Engineer: A tyrosine on a loop of the target sits in the middle of this site, with antibody side chains gathered around it. The target is a molybdopterin synthase sulfur carrier subunit from the FCB group, possibly just one domain of it, and the binder is an antibody Fv.

Target sequence: MEKTITVTVRCFSLVSDALGKSAFELDLPHGATAKLVLEKVRERMPAELNALPIRIAVNQEYILGDAELQHQDEVALIPPVSGG

Starting Fv: VH: QVQLVQSGAEVKKPGASVKVSCKASGYTFTNYLMHWVRQAPGQRLEWMGWIDLEIGFTRYSQKFQDRVTITRDTSTTTAYMELSSLRSEDTAVYYCALKDLLTGTGAFPIWGQGTMVTVSS VL: DIVMTQSPDSLAVSLGERATINCKSSQSIYRRAFKRNSLAWYQQKPGQPPNLLIYWVSTRASGVPDRFSGSGSGTDFTLTISSLQAEDVAVYYCHQSHKNIHTFGGGTKVEIK

Predicted structure:
Amino acid sequence: MEKTITVTVRCFSLVSDALGKSAFELDLPHGATAKLVLEKVRERMPAELNALPIRIAVNQEYILGDAELQHQDEVALIPPVSGG
Amino acid sequence: QVQLVQSGAEVKKPGASVKVSCKASGYTFTNYLMHWVRQAPGQRLEWMGWIDLEIGFTRYSQKFQDRVTITRDTSTTTAYMELSSLRSEDTAVYYCALKDLLTGTGAFPIWGQGTMVTVSS
Amino acid sequence: DIVMTQSPDSLAVSLGERATINCKSSQSIYRRAFKRNSLAWYQQKPGQPPNLLIYWVSTRASGVPDRFSGSGSGTDFTLTISSLQAEDVAVYYCHQSHKNIHTFGGGTKVEIK
Repeated sequence: MEKTITVTVRCFSLVSDALGKSAFELDLPHGATAKLVLEKVRERMPAELNALPIRIAVNQEYILGDAELQHQDEVALIPPVSGG
Repeated sequence: QVQLVQSGAEVKKPGASVKVSCKASGYTFTNYLMHWVRQAPGQRLEWMGWIDLEIGFTRYSQKFQDRVTITRDTSTTTAYMELSSLRSEDTAVYYCALKDLLTGTGAFPIWGQGTMVTVSS
Repeated sequence: DIVMTQSPDSLAVSLGERATINCKSSQSIYRRAFKRNSLAWYQQKPGQPPNLLIYWVSTRASGVPDRFSGSGSGTDFTLTISSLQAEDVAVYYCHQSHKNIHTFGGGTKVEIK
């Protein structure tokens, strides 16, 4: 039997607009990574946004590679900043 | 190979601003954070903030957040650090340093040569 | 901010002898997302930028001689130079990057005795 984890996904700007949500919970298999969260979110986004570079922060920590998630982690999806 | 070349030394008066540039060569902007770190004479290294060169997202040290602005120009592969309301204690060498997003290490393998900023009345 | 405390402030070591530099963090620097402590060591010679020696506590950066080693756990970390060479005279800094906030130790000046 596979354990699951639940994470909170926080969405901003273009991602939030595309999903119609600023936050939601996502159930994932144990051992799931930050990249899997992004894959799941991209499945729900318009195809026109597939090339959008989106960064991931886990518990307010900017993730610099693929990282394993834990139950109740907060995952932020950060799209490009216009106007800099 | 990646190289970081910074703008030349600056002399400023208290209350002025300084903008230091850091030009990157030998790579695209993807997958890097550009950090700014300073070192006053005889003192420890002090982190000021970083910018994600591709998406423009920034994070600042709490100490500097009210006075520092970090920007980039993707067309010239150049990052900038502007420090306002200068004081004599801001006299330091200012470094840019790269962090590779793909490795996740948090360490800085590549540094610019440093820019001396002197603040004197 | 996480305070990084190095000891000693300065250290004189005979050529070929071991140099040991300690670094203590004021709180955990364990990055749960990577299952590792986010600690690096740098060497800095006069008039030069810092040069990365060690990251993830104990991993040597490319081109760093194997006489440099790092160790530690919890909040206590160590840089060891197993056989000091003349070119190792420098100031050494530890560095943490927990939650993408960066702080450095006060430095340890290593000299030849």

Numbering runs sequentially along each chain. What does the starting interface look like?

Analyst: The structures and binding effects here are all computed, not measured, and may be mistaken. That tyrosine is target Y62, against which heavy-chain L33, W50, D52, F57 and L101 pack. Heavy-chain D52 and E54 form salt bridges with target R55, while light-chain R31, R32 and K35 pair with target E61, D73 and E68, respectively. This design is our first baseline.

Engineer: Does light-chain N100→L, in CDR-L3, help or hurt?

Analyst: Neither, by prediction, so the baseline stays. Asparagine packs on target E61 and Y62 and hydrogen-bonds to the Y62 backbone. Leucine keeps only the packing on Y62, and its larger nonpolar surface may offset the lost bond.

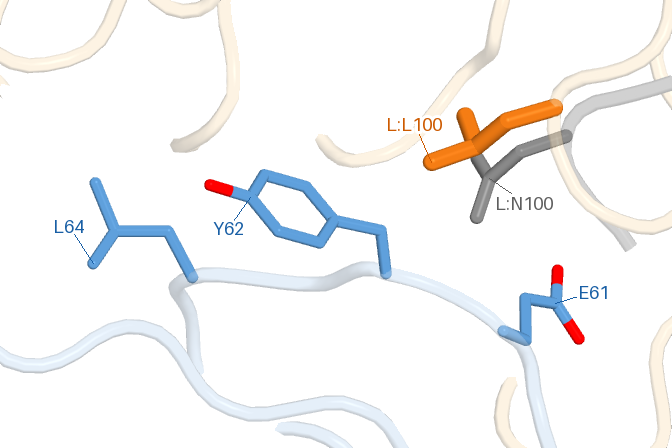
Light-chain N100→L near target E61, Y62 and L64, with the old side chain gray, the new one orange and target residues blue. Dashes in these pictures mark polar contacts in a single prediction; some don't hold up in repeat predictions, and the text doesn't count them.

Engineer: Consider heavy-chain T103→L, in CDR-H3. Does it raise, lower or preserve binding?

Analyst: It lowers predicted binding, and we drop it. Neither side chain touches the target consistently, so the contacts don't explain the loss.

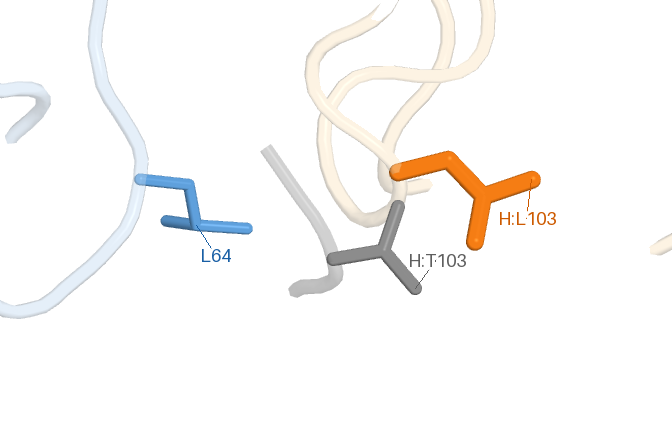
Heavy-chain T103→L with target L64.

Engineer: Would heavy-chain E54→D/F57→Y, both in CDR-H2, be a gain or a loss?

Analyst: A predicted loss. In the baseline, E54 packs on target P53 and pairs with R55, while F57 lies against target Y62 and I78. The mutant has no reliable pose. Aspartate's shorter reach could strain the salt bridge, but the two changes can't be separated here.

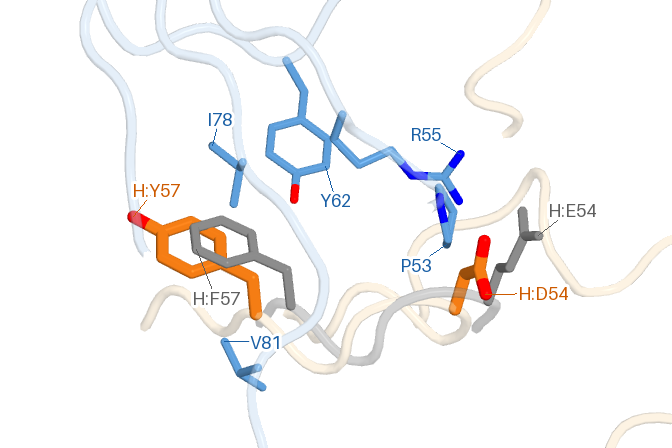
Heavy-chain E54→D/F57→Y among target P53, R55, Y62 and I78.

Engineer: Does heavy-chain W50→N/light-chain K35→R compromise recognition of the target?

Analyst: Yes, severely in the prediction, and the mutant's placement is uncertain. W50, in CDR-H2, offers target Y62 a broad ring that asparagine can't match. K35, in CDR-L1, pairs with target E68, and arginine keeps its charge. I suspect the tryptophan loss, though neither change is tested alone.

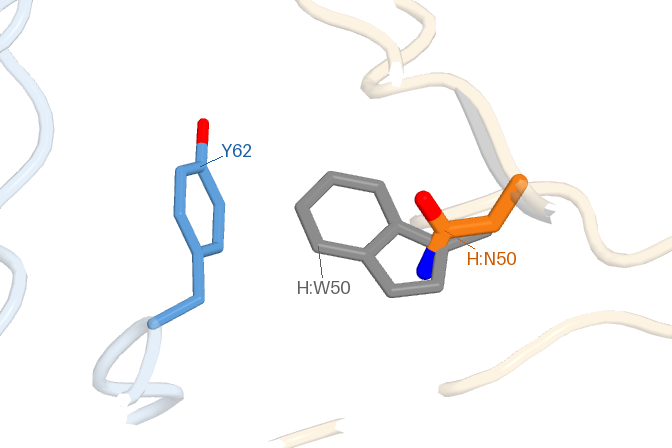
Heavy-chain W50→N beside target Y62, with the mutant overlaid on the baseline pose.

Engineer: Does the light-chain A33→N/N100→S mutant enhance binding?

Analyst: Yes, it enhances predicted binding and becomes the baseline. In CDR-L1, position 33 trades a backbone hydrogen bond with target E68 for packing on A67. Serine at 100 gives up the packing on target E61 and Y62 but still bonds to the Y62 backbone, a job a small hydroxyl can do. The credit belongs to the pair.

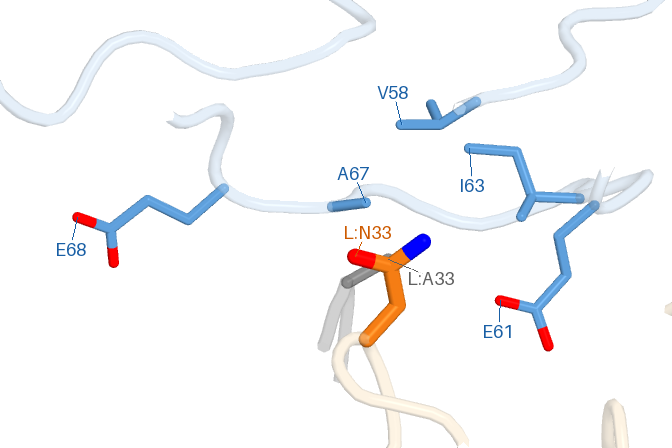
Light-chain A33→N near target V58, I63, A67 and E68.

Engineer: Any binding penalty from heavy-chain F57→L/L102→F?

Analyst: Yes, a large predicted penalty. Leucine at 57 still meets target Y62 and I78 and adds V81, but lacks a flat ring. In CDR-H3, L102 packs on target L64, whereas phenylalanine only grazes G65. Heavy-chain N31 also leaves L64, although light-chain F34 gains target I63. Poorer fit at either changed position could be responsible.

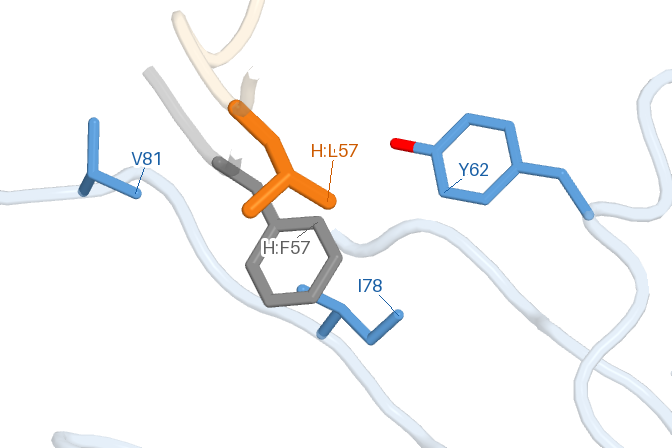
Heavy-chain F57→L with target Y62, I78 and V81.

Engineer: Does heavy-chain T30→Q/D52→T help or hurt?

Analyst: It hurts predicted binding badly, leaving no trustworthy pose. T30, in CDR-H1, has no lasting target contact. D52, in CDR-H2, pairs with target R55 and both packs on and hydrogen-bonds to Y62. Neutral threonine can't form that salt bridge, which makes it the likelier cause.

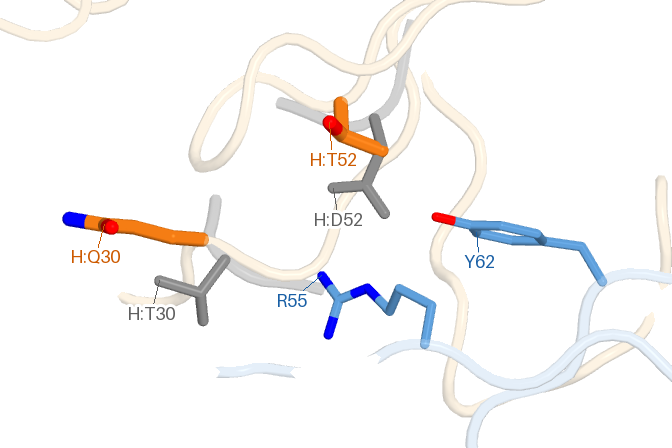
Heavy-chain T30→Q/D52→T with target R55 and Y62, the mutant overlaid on the baseline pose.

Engineer: Consider heavy-chain E54→Y/light-chain R32→N. What happens to binding?

Analyst: Predicted binding falls sharply, and the pose becomes unreliable. E54 pairs with target R55. R32, in CDR-L1, pairs with target D73 and packs on and hydrogen-bonds to Q70. Both replacements are neutral, so the mutant plausibly loses a charged anchor on each chain.

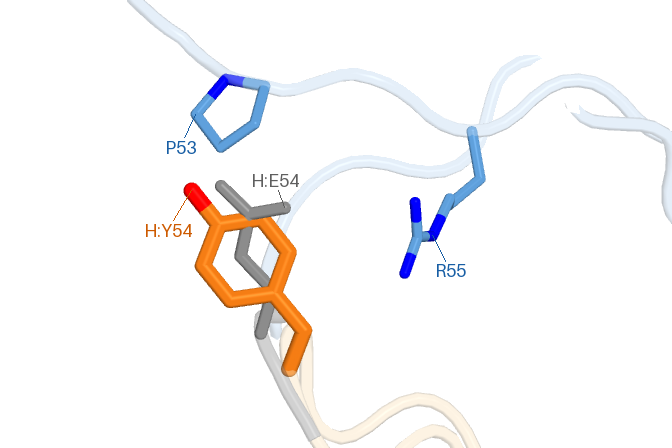
Heavy-chain E54→Y near target P53 and R55.

Engineer: Would light-chain L39→G, in CDR-L1, be a gain or a loss?

Analyst: Neither one is predicted, so leucine stays. Neither residue holds a target contact. Elsewhere, heavy-chain R59 gains a hydrogen bond to the target Q60 backbone and light-chain N33 engages target V58, while light-chain S100 loses its bond to Y62. These shifts may cancel.

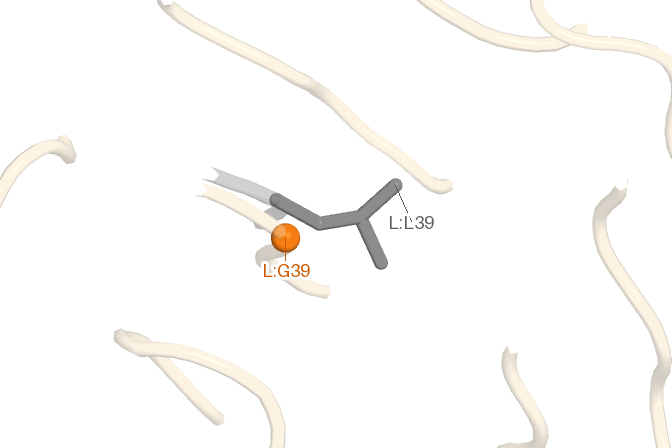
Light-chain L39→G, with no target residue near enough to draw.

Engineer: Does heavy-chain L102→F/light-chain K99→W compromise recognition?

Analyst: Yes, predicted recognition suffers. Phenylalanine keeps the packing on target L64. In CDR-L3, K99 only brushes target N59, Q60 and E61, whereas tryptophan packs on N59 and makes a backbone hydrogen bond with E61. Light-chain F34 gains target I63, but heavy-chain N31 loses L64 and light-chain R32 loses its bond to Q70. The added bulk may displace useful contacts.

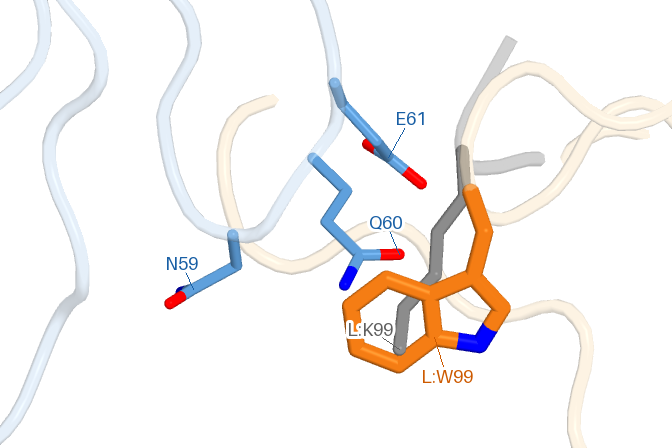
Light-chain K99→W beside target N59, Q60 and E61.

Engineer: Does the heavy-chain F57→I mutant enhance binding?

Analyst: No, it reduces predicted binding. Isoleucine keeps target I78 and reaches V81 but loses Y62. Light-chain F34 gains target I63 and light-chain K35 pairs with E68, yet that isn't enough. Together with the leucine mutant, this lone change suggests that an aromatic ring fits against Y62 and I78 better than a branched side chain.

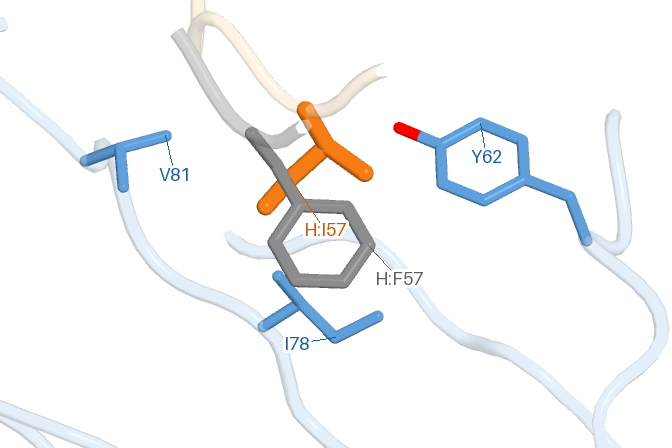
Heavy-chain F57→I with target Y62, I78 and V81.

Engineer: Any penalty from heavy-chain D52→S/light-chain R32→Q?

Analyst: Yes, a steep one in the prediction, with no dependable pose. Serine and glutamine can hydrogen-bond, but neither has the charge for the baseline's salt bridges, from D52 to target R55 and from R32 to target D73. Polarity alone seems insufficient, though I can't divide the loss between them.

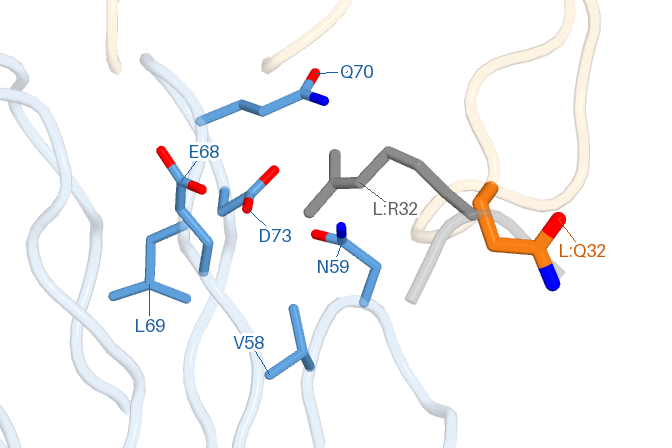
Light-chain R32→Q near target E68, Q70 and D73.

Engineer: Does heavy-chain G104→E, in CDR-H3, help or hurt?

Analyst: It helps predicted binding, and the baseline now includes it. Glycine has no persistent contact, glutamate only skims target I63 and L64, and heavy-chain N31 loses its packing on L64. The contacts don't account for the gain, but replacing glycine might steady the loop.

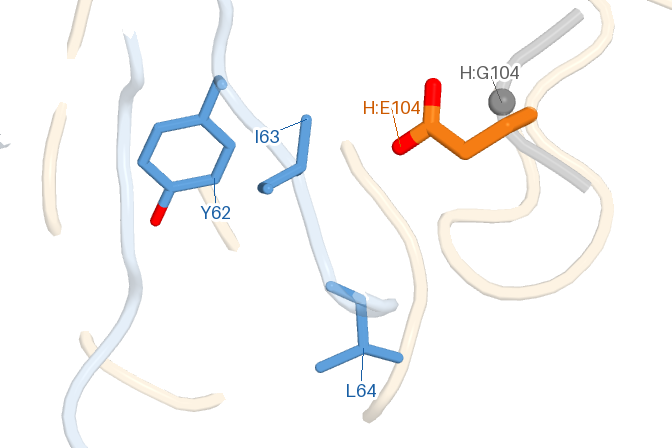
Heavy-chain G104→E near target Y62, I63 and L64.

Engineer: Consider light-chain F34→G, in CDR-L1. Does it raise, lower or preserve binding?

Analyst: It lowers predicted binding. Phenylalanine only brushes target E61 in this baseline, and glycine makes no steady contact. Heavy-chain E54 also stops packing on target R55. With so little direct contact lost, one possibility is that glycine loosens the loop carrying light-chain R31 and R32.

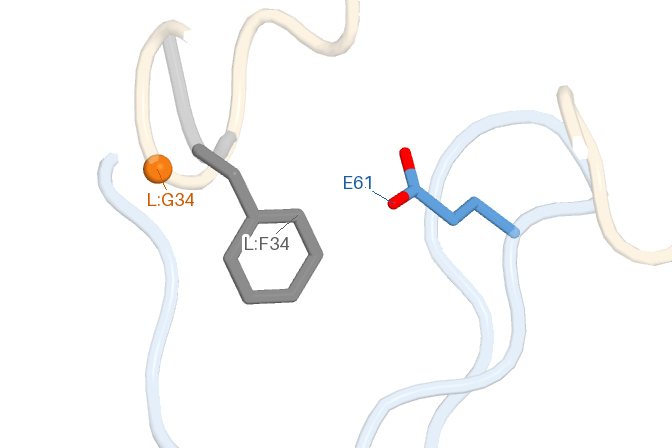
Light-chain F34→G with target E61.

Engineer: Would heavy-chain F57→Y/K99→E be a gain or a loss?

Analyst: A predicted gain, and both changes join the baseline. Tyrosine keeps the ring against target Y62 and I78. Position 99, in CDR-H3, has no steady contact with either charge. Heavy-chain N31 regains target L64, while heavy-chain E54 loses its packing on R55 but keeps the salt bridge. Either change could drive the gain. Since tyrosine is accommodated here, E54→D looks the likelier problem in their earlier pairing.

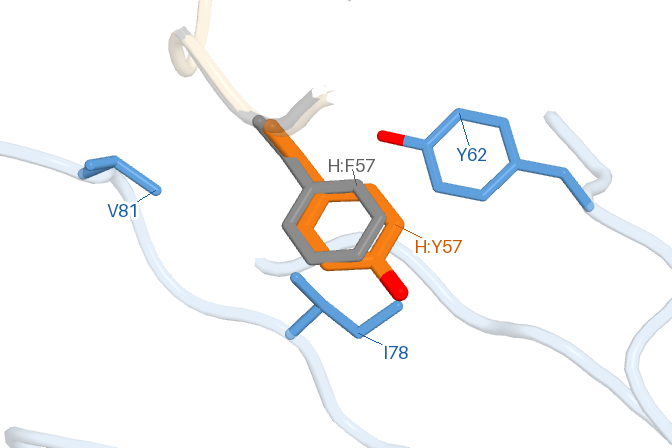
Heavy-chain F57→Y with target Y62, I78 and V81.

Engineer: Does heavy-chain L102→F/light-chain F34→L compromise recognition?

Analyst: No, predicted recognition is about the same, and the baseline stands. Either residue at 102 packs on target L64, and neither at 34 holds a contact. Light-chain R32 adds a hydrogen bond to the target E68 backbone. This suggests that the earlier losses involving L102→F owe more to its partner changes, though the background differs.

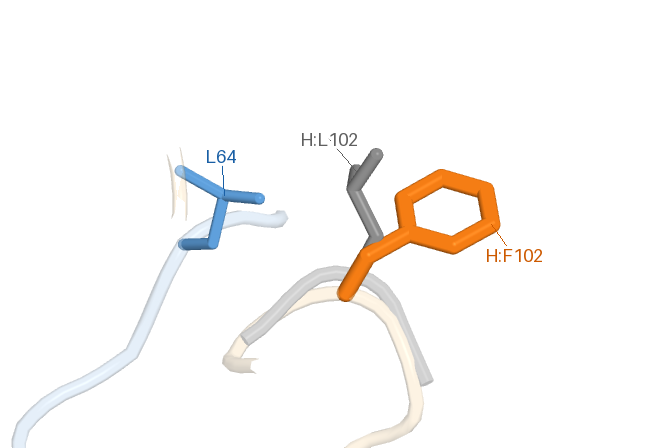
Heavy-chain L102→F beside target L64.

Engineer: Does the heavy-chain R59→T/light-chain R31→Y mutant enhance binding?

Analyst: No, it reduces predicted binding. R59, in CDR-H2, hydrogen-bonds to the target Q60 backbone, which the shorter threonine doesn't reach. Tyrosine at 31 still packs on target E61 but can't form arginine's salt bridge. Either lost interaction could matter.

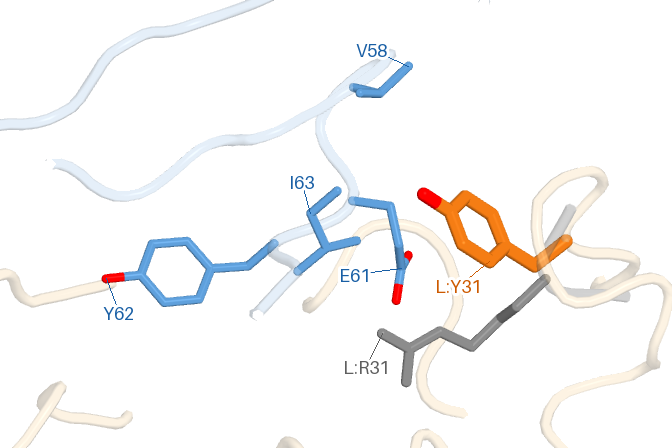
Light-chain R31→Y near target V58, E61, Y62 and I63.

Engineer: Any binding penalty from heavy-chain E54→R?

Analyst: Yes, a predicted penalty, so glutamate stays. Arginine packs on target P53 but gives up the salt bridge and puts a positive charge near target R55. Light-chain N33 gains contact with target V58 without making up for it. With the aspartate and tyrosine mutants, this suggests that the position needs both negative charge and reach.

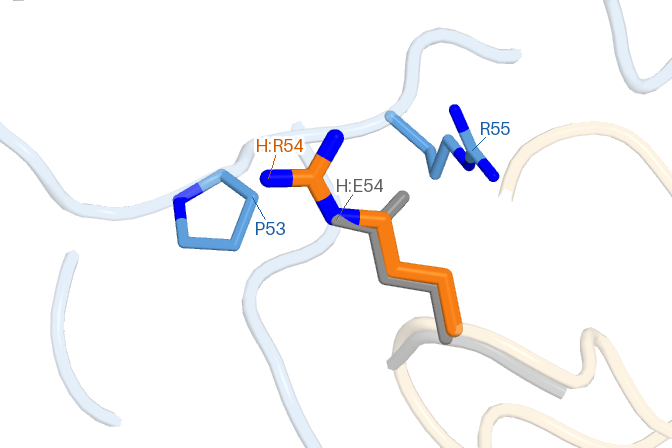
Heavy-chain E54→R near target P53 and R55.

Engineer: Which design comes out best overall?

Analyst: The one carrying light-chain A33→N/N100→S and heavy-chain F57→Y/K99→E/G104→E. Its predicted binding is far better than that of the starting design, and its interface is modelled with confidence.

Final Fv: VH: QVQLVQSGAEVKKPGASVKVSCKASGYTFTNYLMHWVRQAPGQRLEWMGWIDLEIGYTRYSQKFQDRVTITRDTSTTTAYMELSSLRSEDTAVYYCALEDLLTETGAFPIWGQGTMVTVSS VL: DIVMTQSPDSLAVSLGERATINCKSSQSIYRRNFKRNSLAWYQQKPGQPPNLLIYWVSTRASGVPDRFSGSGSGTDFTLTISSLQAEDVAVYYCHQSHKSIHTFGGGTKVEIK

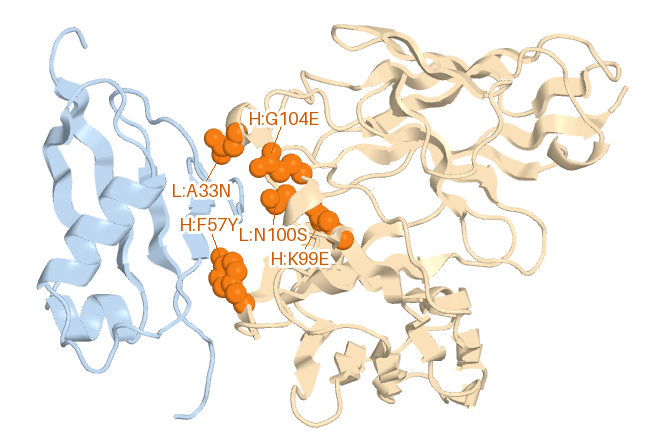
The whole final complex, with the target pale blue, the binder pale orange and side chains that differ from the start as orange spheres.

Engineer: What does this target want from a binder?

Analyst: The predictions favor a snug, largely nonpolar surround for target Y62, built from heavy-chain L33, W50, L101 and an aromatic ring at 57 that also covers target I78. Heavy-chain I55 packs on target P53, R55, I78 and P80 and makes a backbone hydrogen bond with V81. Target L64 accepts leucine or phenylalanine at heavy-chain 102.

Around that core, they favor matched charges: heavy-chain D52 and E54 for target R55, and light-chain R31 and R32 for target E61 and D73. Heavy-chain R59 and light-chain S100 bond to the target backbone at Q60 and Y62, and light-chain N33 rests on I63 and A67. Glutamates at heavy-chain 99 and 104 belong to the favored design, although contacts don't show why.

They disfavor branched side chains at heavy-chain 57, a positive charge at heavy-chain 54, leucine at heavy-chain 103 and glycine at light-chain 34. Mutants that remove heavy-chain W50, heavy-chain D52 or light-chain R32 fare very poorly, always alongside a second change, so the predictions favor keeping the tryptophan and both salt bridges.